The target is a VapC ribonuclease from a Poribacteria bacterium, a member of a family best known as the toxins of bacterial toxin–antitoxin systems. Its site combines helix edges, short strands and loops near the amino terminus, and the design facing it is an 80-residue helical minibinder.

Target sequence: MIVVDCSVLIAGLLPDEVEKQAQLLLEDLQYGKTVAVVPSLFYQEISNALLMAYRRKRINRDVLQQYLDVITILPVTVDTAAATQGSTMKRVCELAEKHGLTTYDASYLELAMRLELLLATLDADLYNVAVEIGVAYPMTTD

Starting binder sequence: SERRELVEQAAEALALLLAAIQKMAESGNGSEEARKKYKKKAKALKKLVEAFLNGDYGLDDETEAKYEEIRDNLQEIIDQ

Structure prediction before any mutation:
């Protein structure tokens, strides 16, 4: 199980962003070699990112639908425990403040730390924090 | 544990992947290239399912039975 943020899935899907490790991880998910673990806001975040790509003409309407269908069938599990515990909100806010992250990015970091899982991200600030803490999934081959 | 809940939740997602592989097997029957592809997917998914069954997650009996069914269906595809 790997915590995966939207940046990895977007880079793996979009044809004009070629990130080898994001593509390999997306393939691993599509083959069922692993499962993605995400915070509860993940689906709102990924759908907005894909809609923005469509609005900015990076993809057309048919490709948008295809990518939404791909996301629907990926083996993704949602951390529902966080949605029922206010203490998670406090931990996320403290991490965001400490590391200069958004609460969205800090939600992925908190999840990886709490579950003792690696975090895959292409966001440079989030990646650097994940490396510092020791939860970074390797996103470089060279 | 929180990991147990996530593994239990994953059973539905992995059942959807099984259904997709079964559909590939139905439409790809008789093509050697198609058989290699859906068998490769079935083998990869079976490894993950076995890892969850063999992991010490303390899955409830219902979820464990669901994973065992997915594993057995994948084995049938591999053995075709």
């Amino acid at each position: 199980m790997i915590v995966v943020d939207c940046s990895v899935l977007i880079a793996g899907l979009l044809p004009d962003e070629v990130e080898k490790q994001a593509q390999l991880l997306l393939e691993d998910l599509q083959y069922g070699k692993t499962v993605a673990v995400v915070p509860s806001l993940f689906y709102q975040e990924i759908s907005n990112a894909l809609l923005m790509a469509y609005r900015r003409k990076r993809i057309n309407r048919d490709v948008l639908q295809q990518y939404l269908d791909v996301i629907t069938i990926l083996p993704v599990t949602v951390d529902t425990a966080a949605a029922t515990q206010g203490s998670t909100m406090k931990r996320v806010c403290e991490l965001a403040e400490k590391h200069g992250l958004t609460t969205y990015d800090a939600s992925y970091l908190e999840l990886a730390m709490r579950l003792e899982l690696l975090l895959a991200t292409l966001d440079a600030d989030l990646y650097n924090v994940a490396v510092e803490i020791g939860v970074a999934y390797p996103m470089t081959t060279d | 544990s929180e990991r147990r809940e996530l593994v239990e939740q994953a059973a539905e997602a992995l059942a959807l992947l099984l259904a997709a592989i079964q559909k590939m097997a139905e439409s790809g029957n008789g093509s050697e290239e198609a058989r290699k592809k859906y068998k490769k997917k079935a083998k990869a998914l079976k490894k993950l399912v076995e890892a969850f069954l063999n992991g010490d997650y303390g899955l409830d009996d219902e979820t464990e039975a669901k994973y065992e069914e997915i594993r057995d269906n994948l084995q049938e595809i591999i053995d075709q």

The binder's first helix runs past the target's Met1, Val35, Val37, Pro75 to Val78, and Arg114 to Glu116. Its second helix lies along the target's Tyr31 to Val35. All structures and outcomes here are model predictions, so experiments might show something different. Each round makes one or more substitutions in the parent, the best binder so far, and is judged against it.

Round 1 makes Leu6→Phe, Ala10→Ser and Lys41→His, and predicted affinity falls sharply. In the parent, Leu6 rests against the target's Val37 and Leu115, Ala10 against its Val35, and Lys41 against its Tyr31. The variant cannot be placed reliably, so its contacts are unknown. A bulky ring or a polar hydroxyl could disturb a close hydrophobic fit, but the three effects cannot be separated.

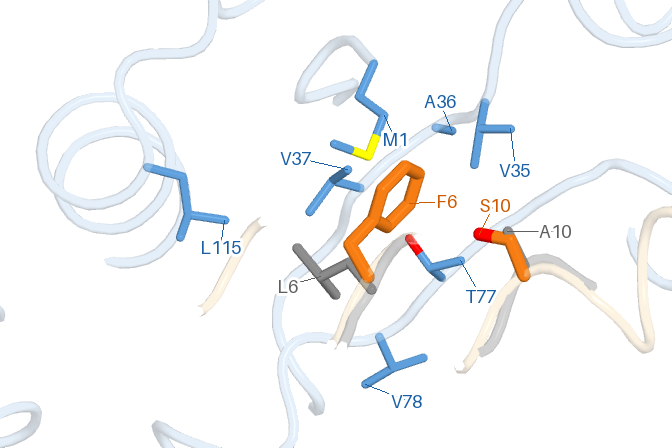
Leu6→Phe and Ala10→Ser, laid onto the parent's pose near the target's Val35, Val37 and Leu115, with old side chains gray, new ones orange and target residues blue. Each close-up shows one of several predicted models, with close polar atoms joined by dashes; the text follows the consensus of the predictions, so the two can differ.

With Leu16→Arg alone, round 2 ranks higher. The leucine, on the first helix, has no lasting contact with the target, whereas the arginine just reaches the target's Thr72 and Leu74. A long side chain with a charged tip may suit this partly exposed edge, though such light contact does not fully explain the gain. Arg16 is carried forward.

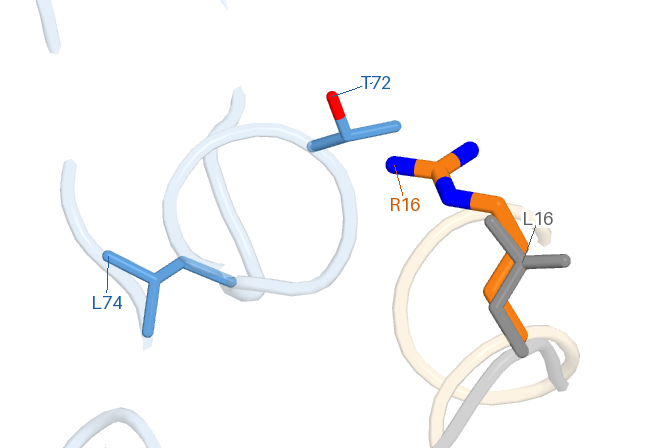
Leu16→Arg beside the target's Thr72 and Leu74.

Round 3 pairs Lys37→Leu with Leu48→Phe on the second helix, and computed binding goes down steeply. The binder's Lys37 only grazes the target's Tyr31, while Leu48 lies along the target's Gly32, Lys33 and Thr34. No dependable pose emerges. Leu48 has more contact to lose, which makes it the likelier cause, and the parent stays.

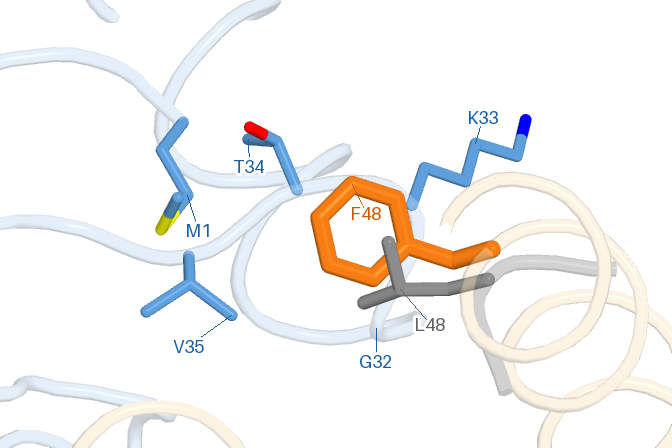
Leu48→Phe by the target's Gly32, Lys33 and Thr34.

Lys40→Tyr, in round 4, leaves the ranking about level. The tyrosine keeps the lysine's contact with the target's Tyr31 and also touches and hydrogen-bonds to the target's Lys33. Meanwhile the binder's Ala44 loses contact with Tyr31, so gain and loss may cancel. A new hydrogen bond need not improve a design, and this substitution is not kept.

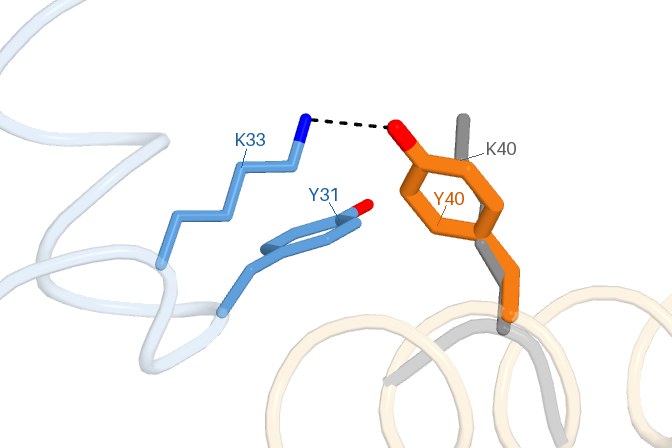
Lys40→Tyr with the target's Tyr31 and Lys33.

Round 5 brings Arg3→Ile and Ala13→Pro, and predicted affinity rises. Arg3 touches the target's Met1 and hydrogen-bonds to the backbone of its Leu115 and Glu116; isoleucine trades all this for a hydrophobic contact with its Leu117. Pro13, like the alanine, sits against the target's Pro75. The binder's Leu6 also gains the target's Met1, and Leu14 gains its Val35.

Proline usually strains a helix, but here the pair may let this one settle more closely onto a nonpolar surface. Neither substitution can be credited alone, and both enter the parent.

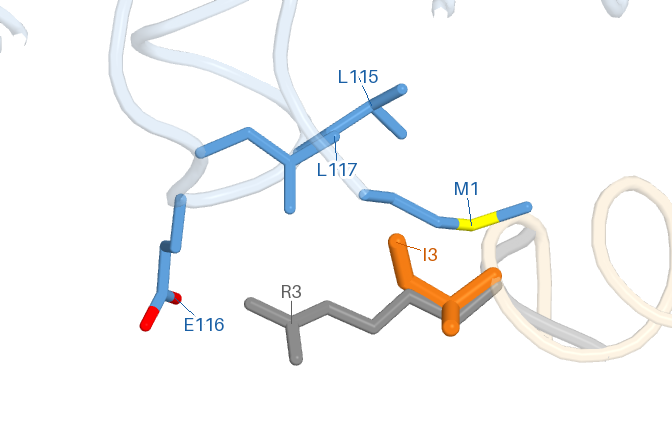
Arg3→Ile among the target's Met1, Leu115, Glu116 and Leu117.

In round 6, Leu14→Lys, Arg16→Gln and Leu17→Gln together rank far lower. The parent's two leucines cover the target's Pro75, with Leu14 also on its Val35, while Arg16 skims its Thr72. The variant has no trustworthy placement. Charged and polar groups are costly to bury against valine and proline, a plausible reason for the drop, although Arg16 is lost too.

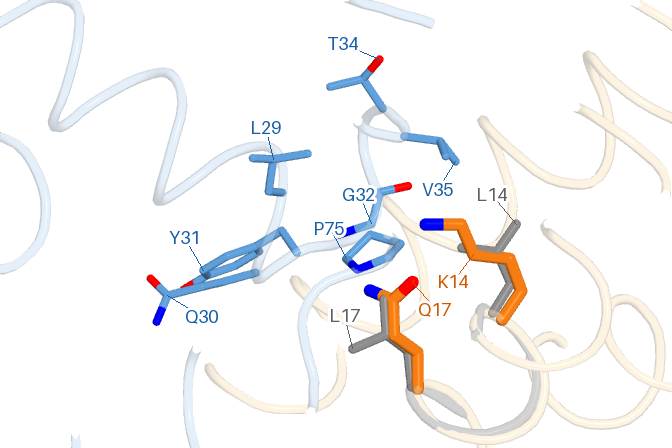
Leu14→Lys and Leu17→Gln, laid onto the parent's pose near the target's Val35 and Pro75.

Round 7 tries Glu12→Asp, and computed binding is essentially unchanged. Neither side chain stays in contact with the target. Shortening an acidic residue outside the interface while keeping its charge appears to matter little, and the parent retains Glu12.

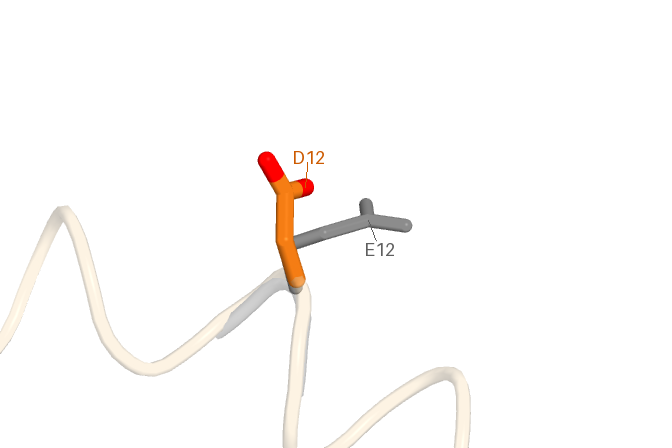
Glu12→Asp, with no target residue near enough to be drawn.

The round 8 combination of Leu6→Phe, Leu14→Phe and Lys40→Tyr underperforms badly in silico. In the parent, Leu6 meets the target's Met1 and Val37, Leu14 its Val35 and Pro75, and Lys40 its Tyr31. The variant's position is too uncertain to read contacts from. Since Tyr40 alone was neutral in an earlier parent, suspicion falls on the phenylalanines, whose rigid rings may not fit where leucine does.

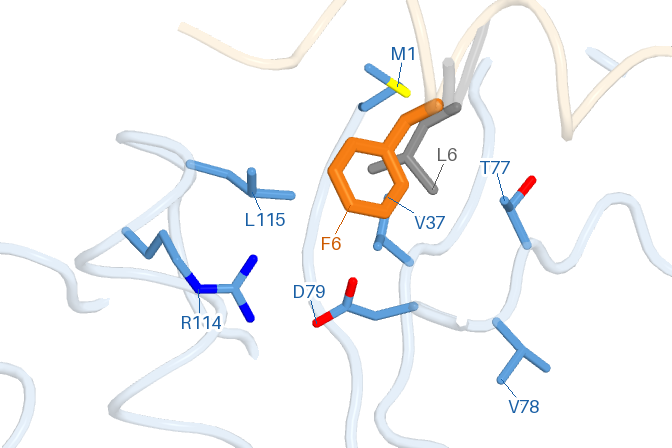
Leu6→Phe near the target's Met1, Val37 and Leu115.

Round 9 introduces Ile3→Phe, Leu48→Phe and Phe52→Asn, and predicted affinity falls a long way. Phe3 only brushes the target's Leu117, where isoleucine sits firmly. Phe48 shifts from the target's Gly32 toward its Val35, while Asn52 gives up Val35 and hardly reaches the target's Met1.

On the first helix, Pro13 gains the target's Val76, but Val7 leaves its Met1, Leu14 leaves its Pro75, and Gln9 loses a hydrogen bond to the backbone of its Val78. The changes seem to loosen hydrophobic packing across both helices, and none is kept.

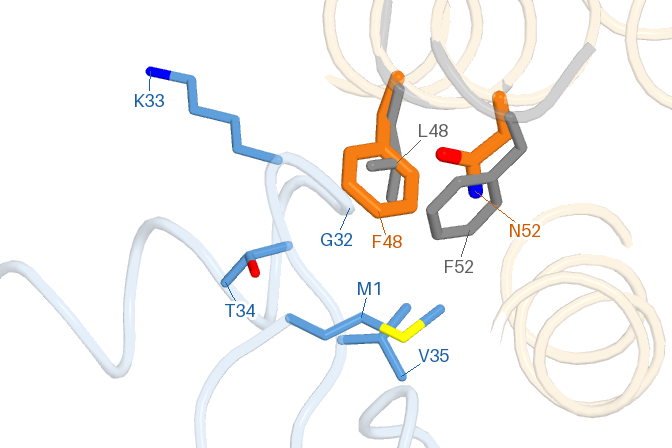
Leu48→Phe and Phe52→Asn along the target's Met1 and Gly32 to Val35.

For round 10 the only substitution is Leu45→Lys, and the design ranks far worse. The leucine lightly touches the target's Tyr31 and Gly32. Lysine makes fuller contact with Gly32, and Arg16 gains a hydrogen bond to the backbone of the target's Thr72, but Leu48 loses Gly32 and Leu14 loses the target's Pro75. A positive charge may be unwelcome here, on a lysine-rich helix close to the target's Lys33, though the contacts do not establish that.

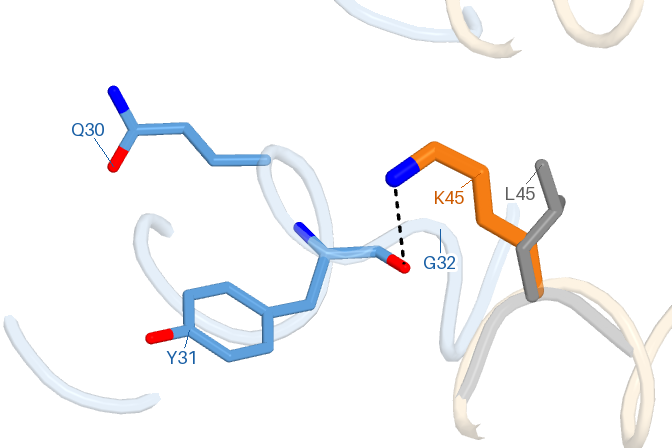
Leu45→Lys next to the target's Gln30, Tyr31 and Gly32.

Round 11 shortens three side chains with Ile3→Val, Leu6→Val and Lys40→Ser, and computed binding goes down. Val3 moves from the target's Leu117 to its Leu115, Val6 still meets its Met1 and Val37, and Ser40 scarcely reaches its Tyr31. The binder's Phe52 gains the target's Met1, but Gln9 loses its hydrogen bond, and Glu2 and Leu48 each give up a contact. The smaller residues probably fill the interface less completely, and the parent stands.

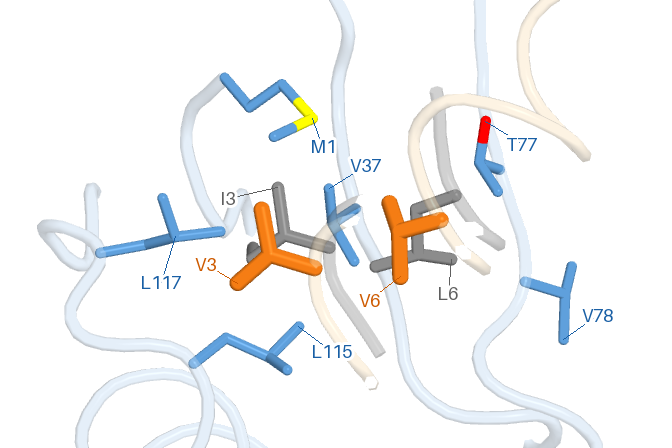
Leu6→Val and Ile3→Val near the target's Met1, Val37, Leu115 and Leu117.

Ser31→Asp, Ala44→Ser and Leu45→Ala make up round 12, which ranks about the same as the parent. The binder's position 31 is in a loop and stays clear of the target. Ser44 gives up the alanine's contact with the target's Lys33 but hydrogen-bonds to the backbone of its Tyr31, and Ala45 forms a backbone-to-backbone hydrogen bond with that same tyrosine.

The first helix picks up the target's Ile73, Val76 and Leu115 through Ala20, Pro13 and Leu6. However, Glu2 loses its salt bridge to the target's Arg114, and Ile3 and Val7 lose their hydrophobic contacts. These exchanges may balance out, and the variant is set aside.

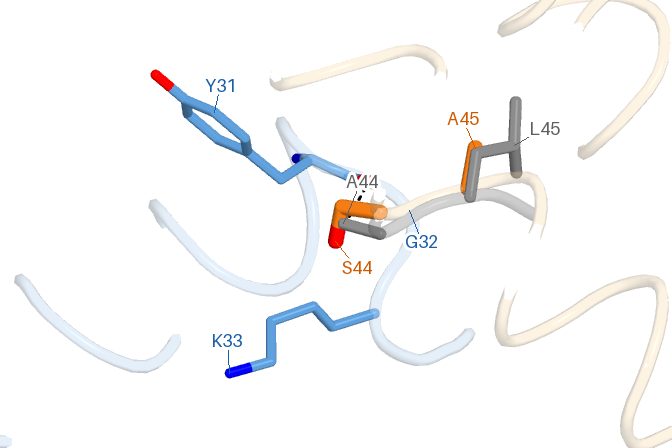
Ala44→Ser and Leu45→Ala against the target's Tyr31, Gly32 and Lys33.

Round 13 makes Leu14→Phe and Leu17→Phe, and the variant ranks much lower. Both leucines lie on the target's Pro75 in the parent, with Leu14 also touching its Val35, and the variant finds no convincing pose. Taken with round 6, this suggests that the patch selects for shape as well as hydrophobicity, since neither the polar nor the aromatic replacements are tolerated together.

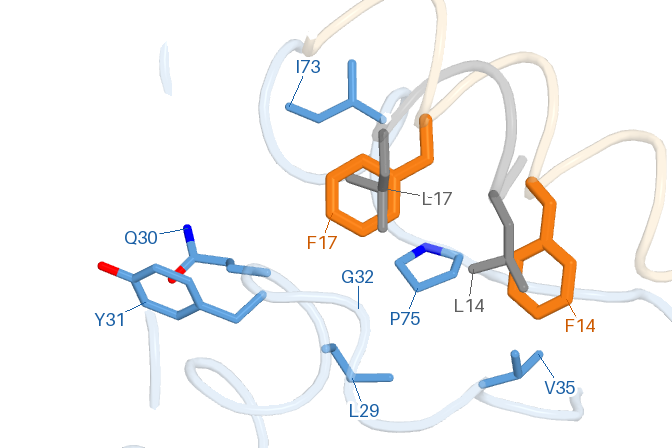
Leu17→Phe and Leu14→Phe near the target's Val35, Ile73 and Pro75.

Round 14 combines Glu2→Lys, Ala44→Ser and Leu45→Gln, and it outperforms the parent in silico. Glu2 forms a salt bridge with the target's Arg114 and touches its Leu115. Lys2 instead pairs with the target's Glu116 and hydrogen-bonds to the backbone of Arg114. Ser44 bonds to the backbone of the target's Tyr31 while keeping contact with its Lys33. Gln45 adds a backbone-to-backbone bond to Tyr31 and settles against the target's Gly32.

Pro13, Ala20 and Phe52 gain the target's Val76, Ile73 and Met1 respectively, while Ile3 and Val7 lose their contacts and Gln9 its hydrogen bond. Round 12 had similar bonds to Tyr31 without a gain, so Lys2 or the glutamine side chain may make the difference, but neither is tested alone. All three substitutions join the parent.

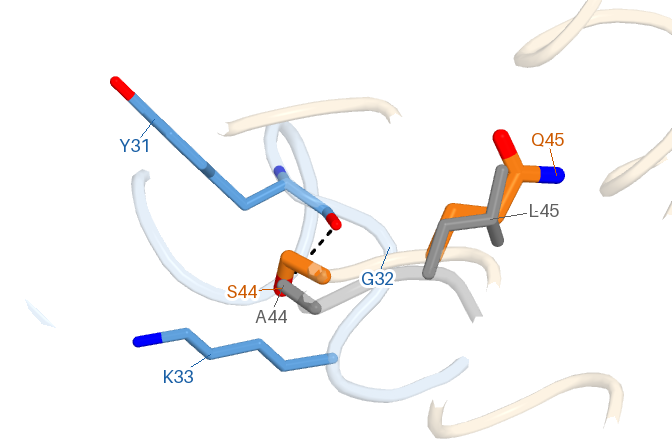
Ala44→Ser and Leu45→Gln against the target's Tyr31, Gly32 and Lys33.

With Arg16→Trp, Gln45→Met and Leu48→Tyr in round 15, predicted affinity falls heavily. In this parent Arg16 grazes the target's Tyr43, Thr72, Leu74 and Val76, whereas tryptophan holds none of them. Met45 preserves the glutamine's contacts. Tyr48 spreads from the target's Thr34 onto its Gly32 and Lys33, and Ser44 loses its hydrogen bond to the target's Tyr31. The larger ring may be displacing the helix from the loop, so broader contact need not mean a better fit.

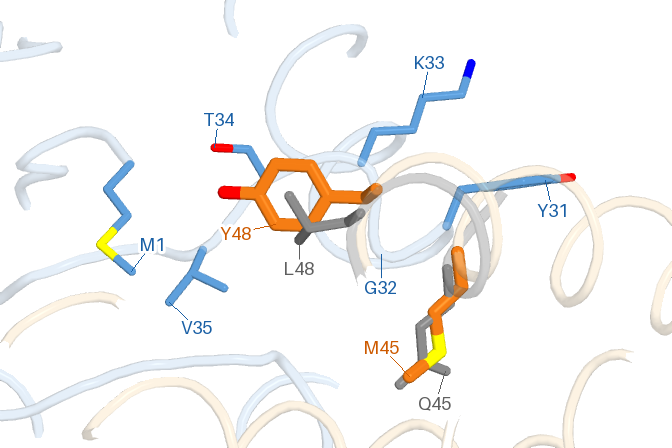
Leu48→Tyr and Gln45→Met along the target's Tyr31 to Val35.

Round 16 applies Lys2→Glu and Leu48→Ala, and computed binding goes down by a wide margin. Glu2 returns to the target's Arg114 and Leu115, giving up the salt bridge to its Glu116. Ala48 touches the target's Lys33 in place of its Thr34, Ser44 loses Lys33, and Phe52 regains the target's Val35. Earlier parents carried Glu2, so a gap left by the small alanine is a reasonable suspect, though both substitutions may contribute.

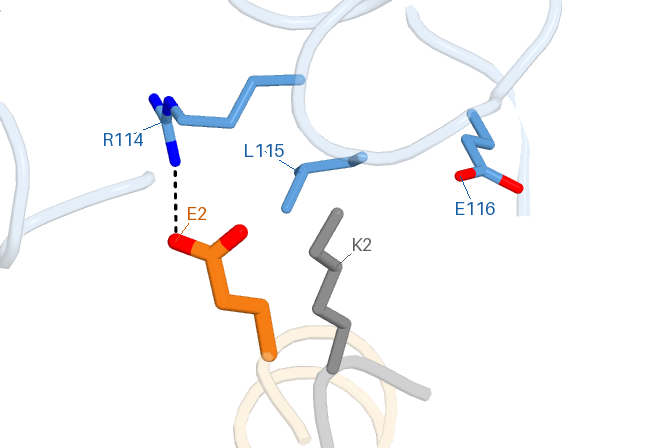
Lys2→Glu beside the target's Arg114, Leu115 and Glu116.

In round 17, Ala20→Tyr, Lys37→Arg and Gln45→Arg rank far worse. The parent's Ala20 sits against the target's Ile73, its Lys37 skims the target's Tyr31, and its Gln45 holds the target's loop at Tyr31 and Gly32. The variant cannot be positioned with confidence. Arg45 brings the same charge that Lys45 did in round 10, and tyrosine may also be too large for the space at position 20.

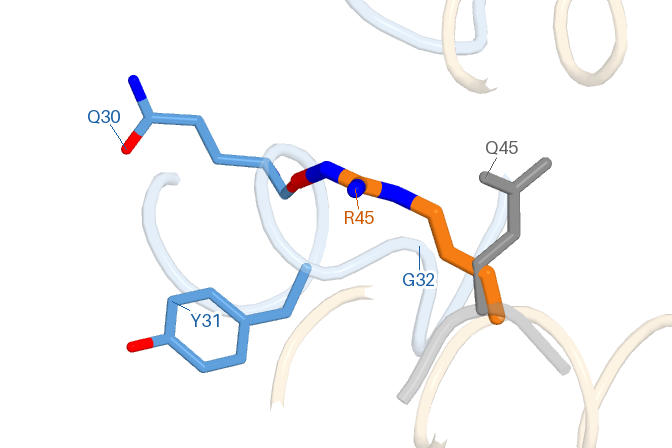
Gln45→Arg near the target's Gln30, Tyr31 and Gly32.

Lys2→Arg, Leu6→Met and Lys37→Leu follow in round 18, and the design underperforms severely in silico. The binder adopts a different pose. Arg2 touches the target's Arg114 without the lysine's hydrogen bond or salt bridge. Met6 keeps the target's Met1 and Leu115 but exchanges its Leu117 for Val37 and Asp79, while the binder's Leu37 drifts from the target's Tyr31 to a faint contact with its Ile73. Even conservative substitutions can apparently unseat the binder when combined, and these are dropped.

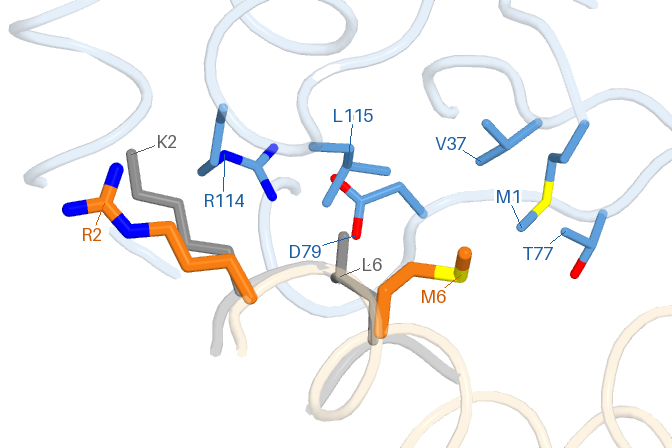
Leu6→Met and Lys2→Arg near the target's Met1, Val37, Asp79, Arg114 and Leu115, with the parent laid onto the new pose.

Round 19 makes Leu6→Phe and Gln45→Asn, and predicted affinity falls markedly. Again the pose changes. Phe6 keeps the target's Leu115 but leaves its Met1 and Leu117 for its Val37, Thr77 and Asp79. Asn45 has no stable contact, so the backbone bond to the target's Tyr31 is gone. The ring may need more room than leucine, and asparagine is both shorter than glutamine and less suited to a helix.

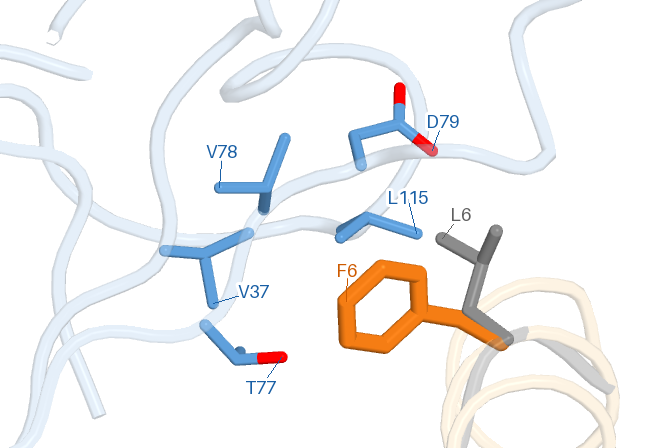
Leu6→Phe near the target's Val37, Thr77, Asp79 and Leu115, with the parent laid onto the new pose.

The best design overall is the one from round 14, which ranks far higher than the start and has a confidently predicted interface. It carries Glu2→Lys, Arg3→Ile, Ala13→Pro, Leu16→Arg, Ala44→Ser and Leu45→Gln.

Final binder sequence: SKIRELVEQAAEPLARLLAAIQKMAESGNGSEEARKKYKKKAKSQKKLVEAFLNGDYGLDDETEAKYEEIRDNLQEIIDQ

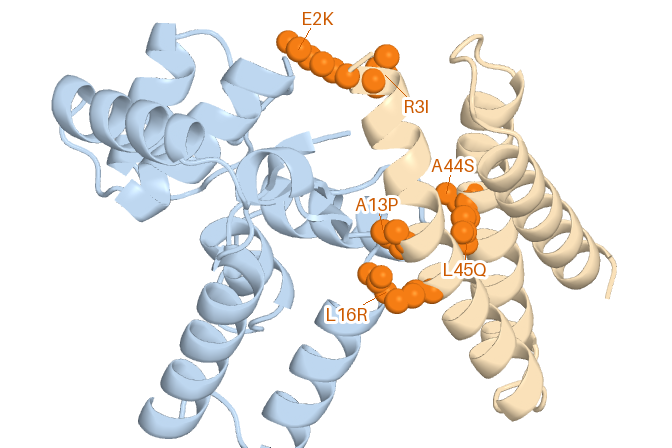
The whole final complex, with the target pale blue, the binder pale orange and the side chains that differ from the start as orange spheres.

Against this target, the predictions favor a first helix with small and medium nonpolar side chains. Leu6 meets the target's Met1, Leu115 and Leu117; Ala10 and Leu14 cover its Val35; Pro13 and Leu17 cover its Pro75; and Ala20 touches its Ile73. At the edges, the favored design has Lys2 paired with the target's Glu116, and Arg16, the only substitution to raise the ranking by itself. Ile3 remains but no longer makes a clear contact.

On the second helix, the predictions favor small, polar Ser44 and uncharged Gln45 holding the backbone of the target's Tyr31, with Lys40 and Lys41 lying against that residue. Leu48 supplies a medium hydrophobic side chain at the target's Thr34, and Phe52 a larger one at its Met1.

The clearest thing to avoid is a positive charge at binder position 45, where lysine alone causes a large computed loss. With less certainty, because they were tried only in combinations, the predictions also disfavor aromatic rings at binder positions 6, 14, 17 and 48, polar residues at 14 and 17, and smaller side chains at 6 and 48. Every variant that replaces one of those four leucines ranks lower than its parent.